The chemical problem at this site is how to cover a mixed surface. The target, a filamentous hemagglutinin family outer membrane protein from Streptobacillus, presents β-strands with backbone groups that need hydrogen-bond partners, along with hydrophobic side chains interspersed with charged ones.

Target sequence: MKKMLGILLIQFFSFASIKVDGKSNVYVEKSNNGIDVINISTPSSKGISHSTFTDFNIGEKGAVINNSKNIARSRIAGLINGNKNIKEKRAKLALLDVTGVKESRLSGILEALSKDRLDVILSNPNGITLDGANFLNCYKIKI

Starting minibinder, 90 residues: DDDDVPQLVAVSPQPAMTIKPAGSTKTIPVTAEAEGDTLVLKVKNPDEEALRYVRRLVKLLKDEELREILFKNQGRPKFADAKKVELEVE

The predicted pose of the binder on its target:
Amino acid sequence: MKKMLGILLIQFFSFASIKVDGKSNVYVEKSNNGIDVINISTPSSKGISHSTFTDFNIGEKGAVINNSKNIARSRIAGLINGNKNIKEKRAKLALLDVTGVKESRLSGILEALSKDRLDVILSNPNGITLDGANFLNCYKIKI
Amino acid sequence: DDDDVPQLVAVSPQPAMTIKPAGSTKTIPVTAEAEGDTLVLKVKNPDEEALRYVRRLVKLLKDEELREILFKNQGRPKFADAKKVELEVE
């Protein structure tokens, strides 16, 4: 009778997903410890990286925004290869633009892996819930 | 120095924005409205720290390229086409 209920429970439990929409050159990969690494799109001449996604959710493992040309150490994901889209200059602003139909839920650390300051805008016309989300910066720690 | 602390800004379909400063448990609610040719960011009873973050967001939104990308996709051409971006304390 309730064989389909098991499938539903699995979907609710493991829905933390970040999926590109194919309209920009952002690419997402997993770190060795299973954390999503978001290799943001090539910045414009004004330093705006516009990355587009059908789905954007961050679970308890967190995610890393990769704004590094070279290999760099993420606090949550360890060593991360350079983002192939970062050719000349790093982004000054990462715009994460959700073009799909579902809201975004952020329940973990979003880390900006960047030598320079990186502001982040997450835009989702379907809604955004910050449920235990923290924005972590690898940008120069002040003493 | 405000320039050394980046922020996350969540923008939803309502004219609401939420600023999340890096390394902070705080959130700063901001409302955007078009008033004539001006995009106005409104913040209620801000302390001086909150004002610094809202002023930084105003500075970011003065970039026409950013407003076009961000607001045209959300059906807000008056925000994209604004001539000015200003802060209003409530």

The binder pairs its first strand with a target strand and rests two helices against the neighboring surface. All structures and binding effects here are predicted by a model, and none is an experimental result. Changes are always in the binder, and each trial is compared with the working design, meaning the best one so far.

## Trial 1: Arg56

Lysine in place of Arg56 is predicted to be neutral and is not kept. In the first helix, arginine forms a salt bridge with target Asp119 and lies against target Arg117. Lysine loses both contacts while staying near that like charge. A new salt bridge between binder Asp63 and target Lys46 may compensate.

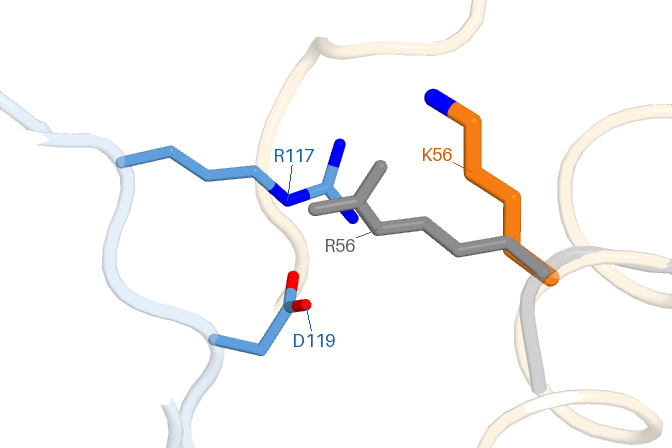
Lysine (orange) in place of Arg56 (gray), with target Arg117 and Asp119 (blue). Each close-up shows one of several predicted models, with close polar atoms joined by dashes; the text follows the consensus of the predictions, so the two can differ.

## Trial 2: Leu8

Glycine in place of Leu8 is expected to hurt. Leucine reaches from the first strand to target Leu110, Val120 and Phe135, whereas glycine only grazes Val120. Nearby contacts also rearrange. Removing the side chain probably uncovers a hydrophobic patch and loosens the strand, so leucine stays.

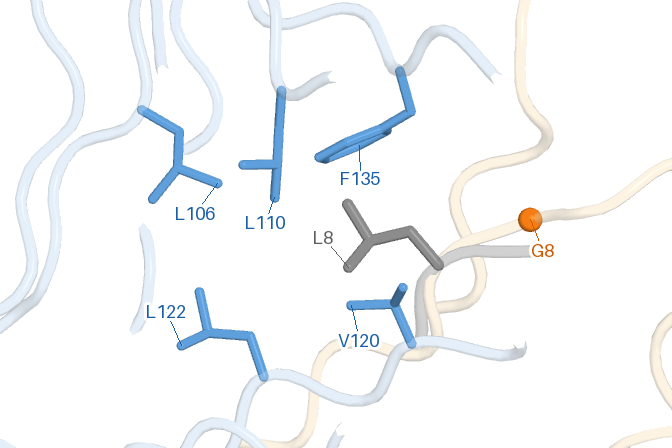
Glycine in place of Leu8, with target Leu110, Val120 and Phe135.

## Trial 3: Ile69

With leucine in place of Ile69, the design is more likely to bind, by the model. Both isomers sit in the second helix against target His50 and Leu95, so the contacts do not explain the gain. Leucine may fit more comfortably, and it generally suits a helix better than β-branched isoleucine does. Leu69 joins the working design.

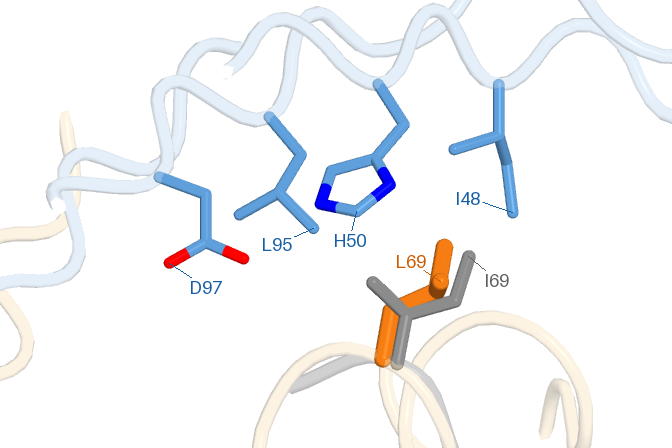
Leucine in place of Ile69, with target Ile48, His50, Leu95 and Asp97.

## Trial 4: Asp3 and Gln74

Tyrosine in place of Asp3, together with arginine in place of Gln74, is predicted to boost binding. Both are loop positions. Glutamine hydrogen-bonds to target Ser123; arginine instead forms a salt bridge with target Asp97 and a hydrogen bond to the backbone of target Val98, keeping the contact with target Pro125. Tyr3 just brushes target Arg117, where aspartate has no steady contact.

The new charge pair is a plausible explanation, but neither change is tested alone. Both are carried forward.

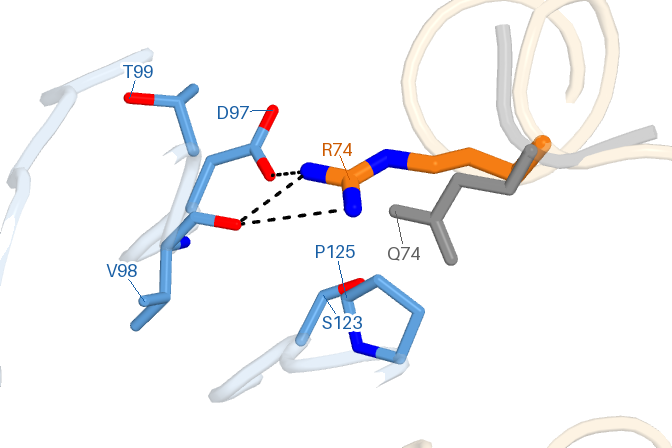
Arginine in place of Gln74, with target Asp97, Val98, Ser123 and Pro125.

## Trial 5: Lys20 and Thr27

Glutamine in place of Lys20 plus lysine in place of Thr27 underperforms in silico and is dropped. On the second strand, glutamine preserves the hydrogen bond to the backbone of target Ala133. Loop position 27, previously without a steady partner, now touches target Leu130 and bonds to its backbone. However, binder Leu8 loses target Leu110 and binder Ser12 loses target Gly127, so the new contacts come with losses elsewhere.

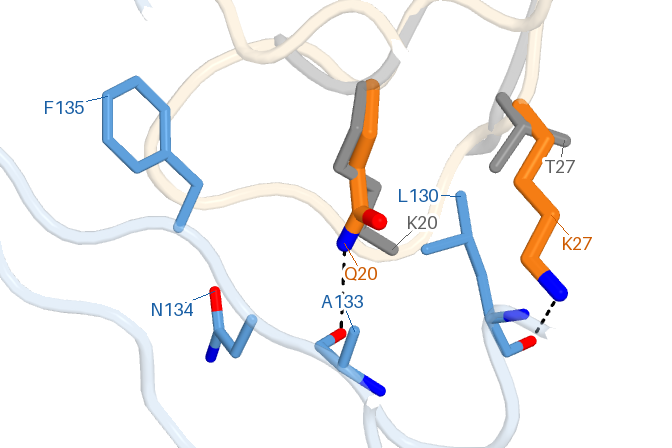
Glutamine in place of Lys20 and lysine in place of Thr27, with target Leu130 and Ala133.

## Trial 6: Lys20

Glutamine in place of Lys20, alone, is predicted to be neutral, and lysine stays. Either side chain can donate the hydrogen bond to the backbone of target Ala133. The same Leu8 and Ser12 contacts disappear as in trial 5, without a net cost. That points to Lys27, alone or combined with Gln20, as the earlier liability, though the contacts do not show why.

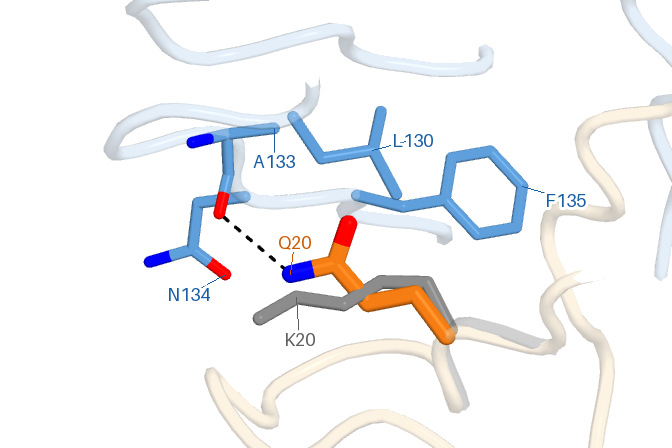
Glutamine in place of Lys20, with target Leu130, Ala133, Asn134 and Phe135.

## Trial 7: Val43

Threonine in place of Val43 is expected neither to help nor to hurt. This fourth-strand position makes no lasting target contact with either residue, and their similar β-branched shapes probably suit the strand about equally. The working design keeps valine.

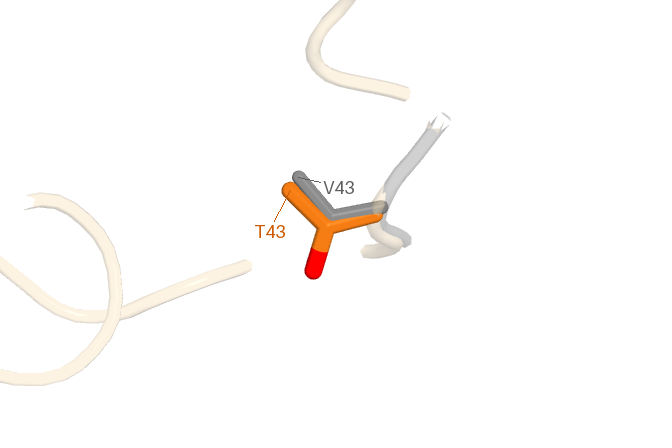
Threonine in place of Val43, with no target residue close enough to draw.

## Trial 8: Leu60 and Leu66

Proline in place of Leu60 and isoleucine in place of Leu66 make the design far less likely to bind, by the model. Leu60, in the first helix, rests against target Asp119, and Leu66, in the second, against target Leu93 and Ile121. The variant cannot be placed reliably, so its contacts are unknown. Proline may disrupt its helix, and isoleucine may fit poorly, but the effects cannot be separated. Neither is kept.

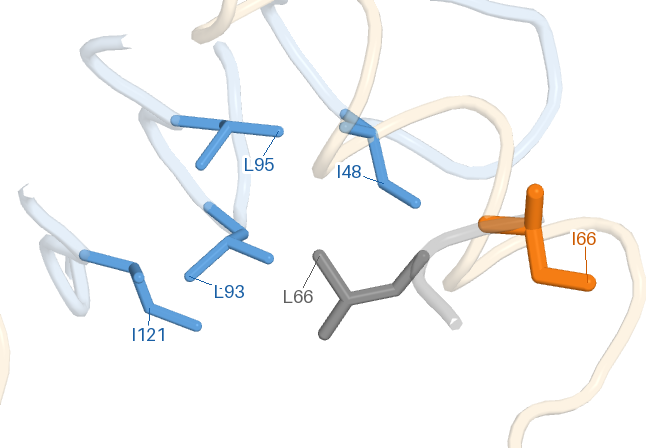
Isoleucine in place of Leu66, overlaid on the earlier design's pose, with target Leu93 and Ile121.

## Trial 9: Val5 and Lys20

Glutamate in place of Val5, with glutamine in place of Lys20, is predicted to diminish binding. Loop residue Val5 skims target Arg117 and Lys140; glutamate skims only Arg117 and forms no salt bridge. Gln20 keeps its hydrogen bond and adds contact with target Leu130 and Phe135, while binder Pro6, Gln7 and Leu8 lose contacts. Since Gln20 alone is neutral, suspicion falls on Glu5 or the combination, perhaps through unsettling the start of the strand. Both are discarded.

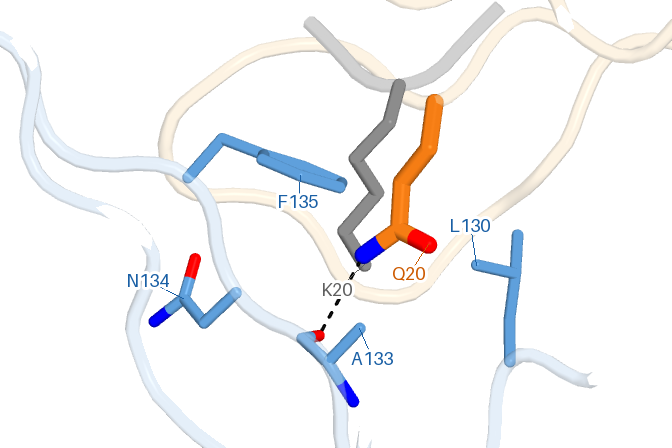
Glutamine in place of Lys20, with target Leu130, Ala133 and Phe135.

## Trial 10: Val5 and Val9

Tryptophan in place of both Val5 and Val9 is predicted to be deleterious. Trp5 gains packing against target Arg117 and Asn137. Val9, however, pairs its backbone with target Val120 and Leu122 and leans on target Ile121, and Trp9 retains only glancing contact with the first two. The bulky ring may pry the strands apart, although Trp5 could share the blame. Both valines stay.

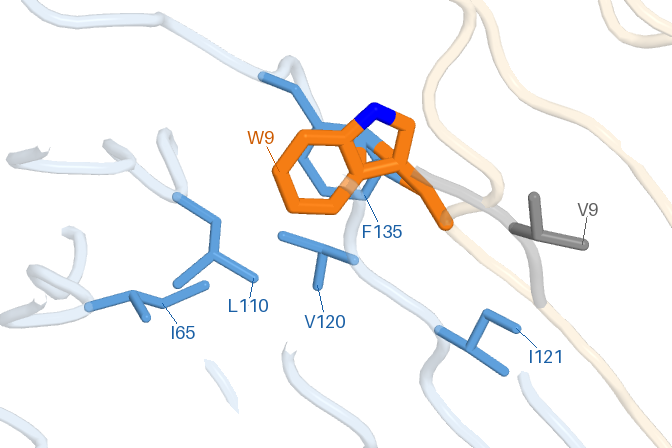
Tryptophan in place of Val9, with target Leu110, Val120, Ile121 and Phe135.

## Trial 11: Ala22 and Leu66

Valine in place of Ala22 with methionine in place of Leu66 underperforms in silico by a wide margin and is rejected. Loop residue Ala22 touches target Phe135, and valine extends this to target Leu136 and Asn137. Methionine keeps target Leu93 but trades target Ile121 for Ile48. Binder Val9 also loses that Ile121 contact, and binder Glu65 loses its hydrogen bond to target Ser44. Uncovering Ile121 may outweigh the added loop contacts.

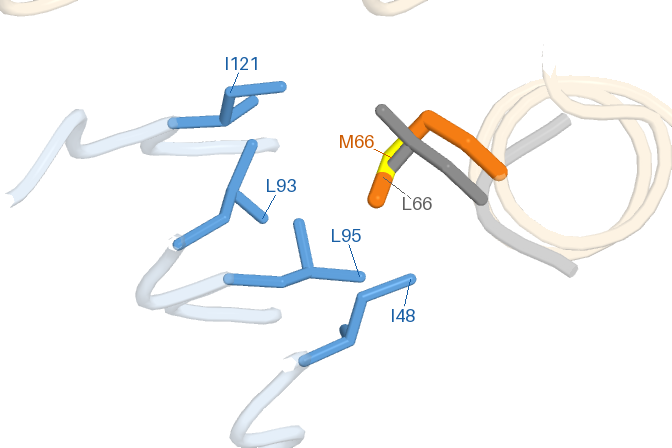
Methionine in place of Leu66, with target Ile48, Leu93, Leu95 and Ile121.

## Trial 12: Leu8

Threonine in place of Leu8 is expected to hurt and is not adopted. Its backbone hydrogen-bonds to that of target Val120, but leucine's packing against target Leu110, Val120 and Phe135 is gone. Threonine suits strands well, so together with the glycine result this suggests that the position needs hydrophobic reach.

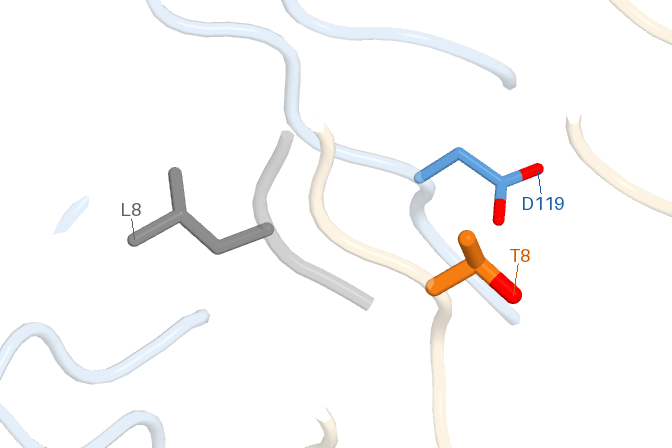
Threonine in place of Leu8, with the old binder overlaid on the new pose and target Asp119 shown.

## Trial 13: Glu48

Proline in place of Glu48 is predicted to be neutral. Neither residue steadily contacts the target, though binder Arg56 stops resting against target Arg117. Proline often disturbs helices, but this spot in the first helix apparently tolerates it. The working design is unchanged.

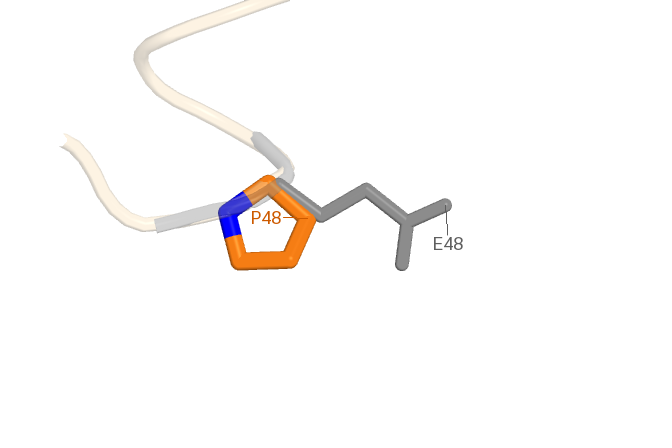
Proline in place of Glu48, with no target residue near enough to show.

## Trial 14: Ala22 and Leu66

Serine in place of Ala22 and methionine in place of Leu66 are predicted to diminish binding sharply. Serine keeps the contact with target Phe135 and adds hydrogen bonds to the target backbone at Phe135 and Asn137. Methionine again moves to target Ile48, and both it and binder Val9 lose target Ile121. Binder Arg56 and Leu60 lose packing too. Met66 is the common suspect here and in trial 11, although it is never tested alone. Neither change is kept.

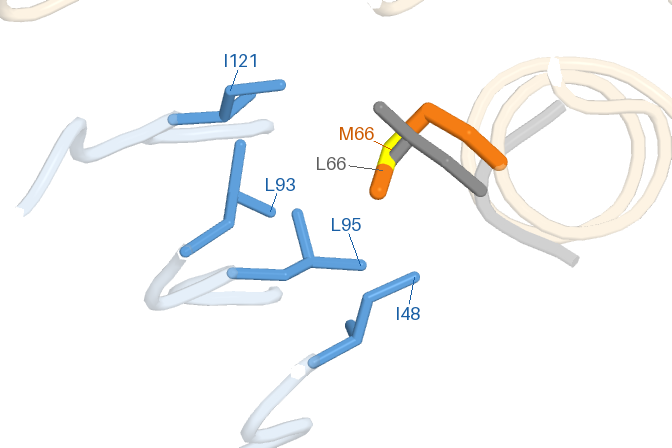
Methionine in place of Leu66, among target Ile48, Leu93, Leu95 and Ile121.

## Trial 15: Ala22 and Arg74

Phenylalanine in place of Ala22, with methionine in place of Arg74, is predicted to be strongly deleterious. The ring reaches beyond target Phe135 to target Leu106 and Leu110, the binder shifts, and its Leu8 loses target Leu110 and Val120. Methionine gives up the salt bridge to target Asp97 and the bond to target Val98, only brushing target Ser123 and Pro125. Competition for Leu8's patch and loss of the charge pair may both contribute. The pair is dropped.

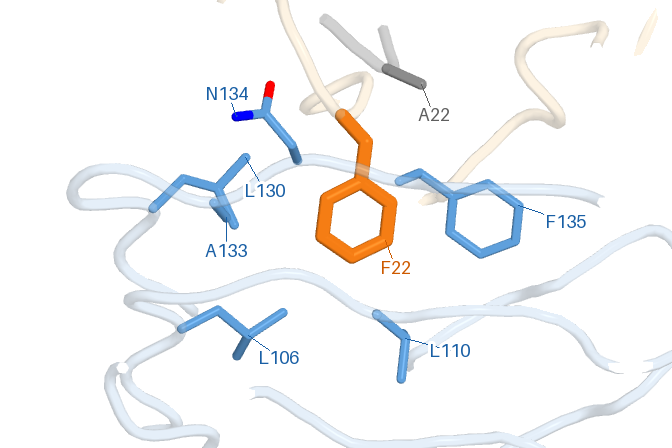
Phenylalanine in place of Ala22, with the old binder overlaid on the new pose, beside target Leu106, Leu110 and Phe135.

## Trial 16: Leu8 and Glu65

With serine in place of Leu8 and aspartate in place of Glu65, the design is less likely to bind, by the model. Serine leaves the hydrophobic patch, barely reaching target Val120. In the second helix, aspartate exchanges glutamate's contacts with target Ser44 and Ile48 for a salt bridge with target Lys46. The outcome matches the other small residues at position 8, leaving aspartate's own effect unknown. Neither is carried forward.

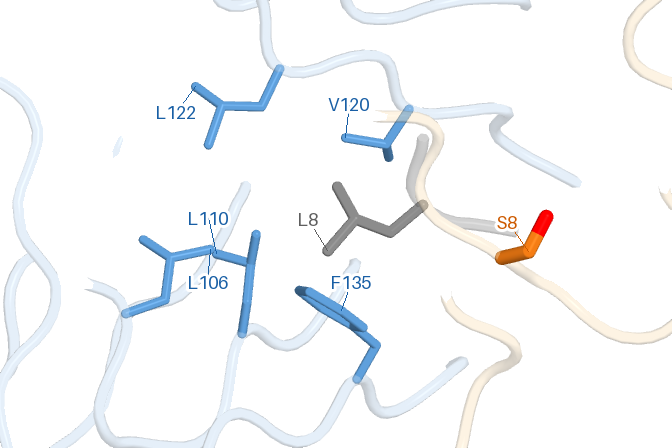
Serine in place of Leu8, with target Leu110, Val120 and Phe135.

## What the predictions favor

The best design comes from trial 4, with tyrosine in place of Asp3, leucine in place of Ile69 and arginine in place of Gln74. It far outperforms the start in silico, and its interface is predicted with confidence.

Final sequence: DDYDVPQLVAVSPQPAMTIKPAGSTKTIPVTAEAEGDTLVLKVKNPDEEALRYVRRLVKLLKDEELRELLFKNRGRPKFADAKKVELEVE

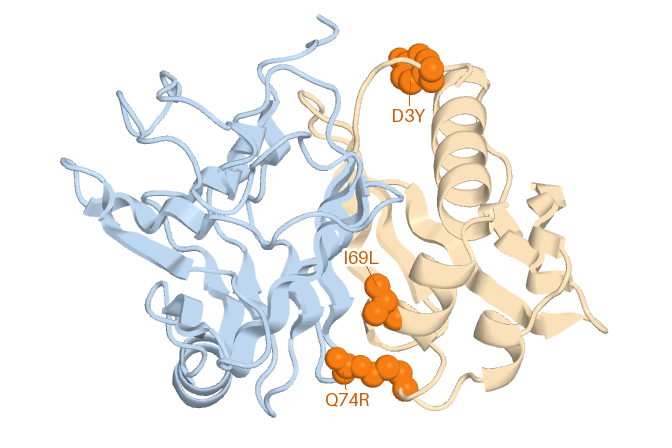
The final complex, with the target pale blue, the binder pale orange and the changed side chains as orange spheres.

The predictions favor a binder whose residues 7, 9 and 11 pair with the target backbone at Val120, Leu122 and Asn124. On one side, binder Leu8 covers target Leu110, Val120 and Phe135, with a small alanine nearby at 22. On the other, binder Val9 and Leu66 cover target Ile121, and leucine at 69 meets target His50 and Leu95. At the polar edge, the favored design offers arginine at 74 to target Asp97.

The clearest thing to avoid is a small or polar residue at position 8. Evidence from paired changes also argues against bulk at 9, glutamate at 5, lysine at 27, proline at 60, enlarging Ala22, and replacing Leu66 or Arg74. Extra loop contacts bring no predicted gain in these trials when strand pairing or hydrophobic packing is lost along the way.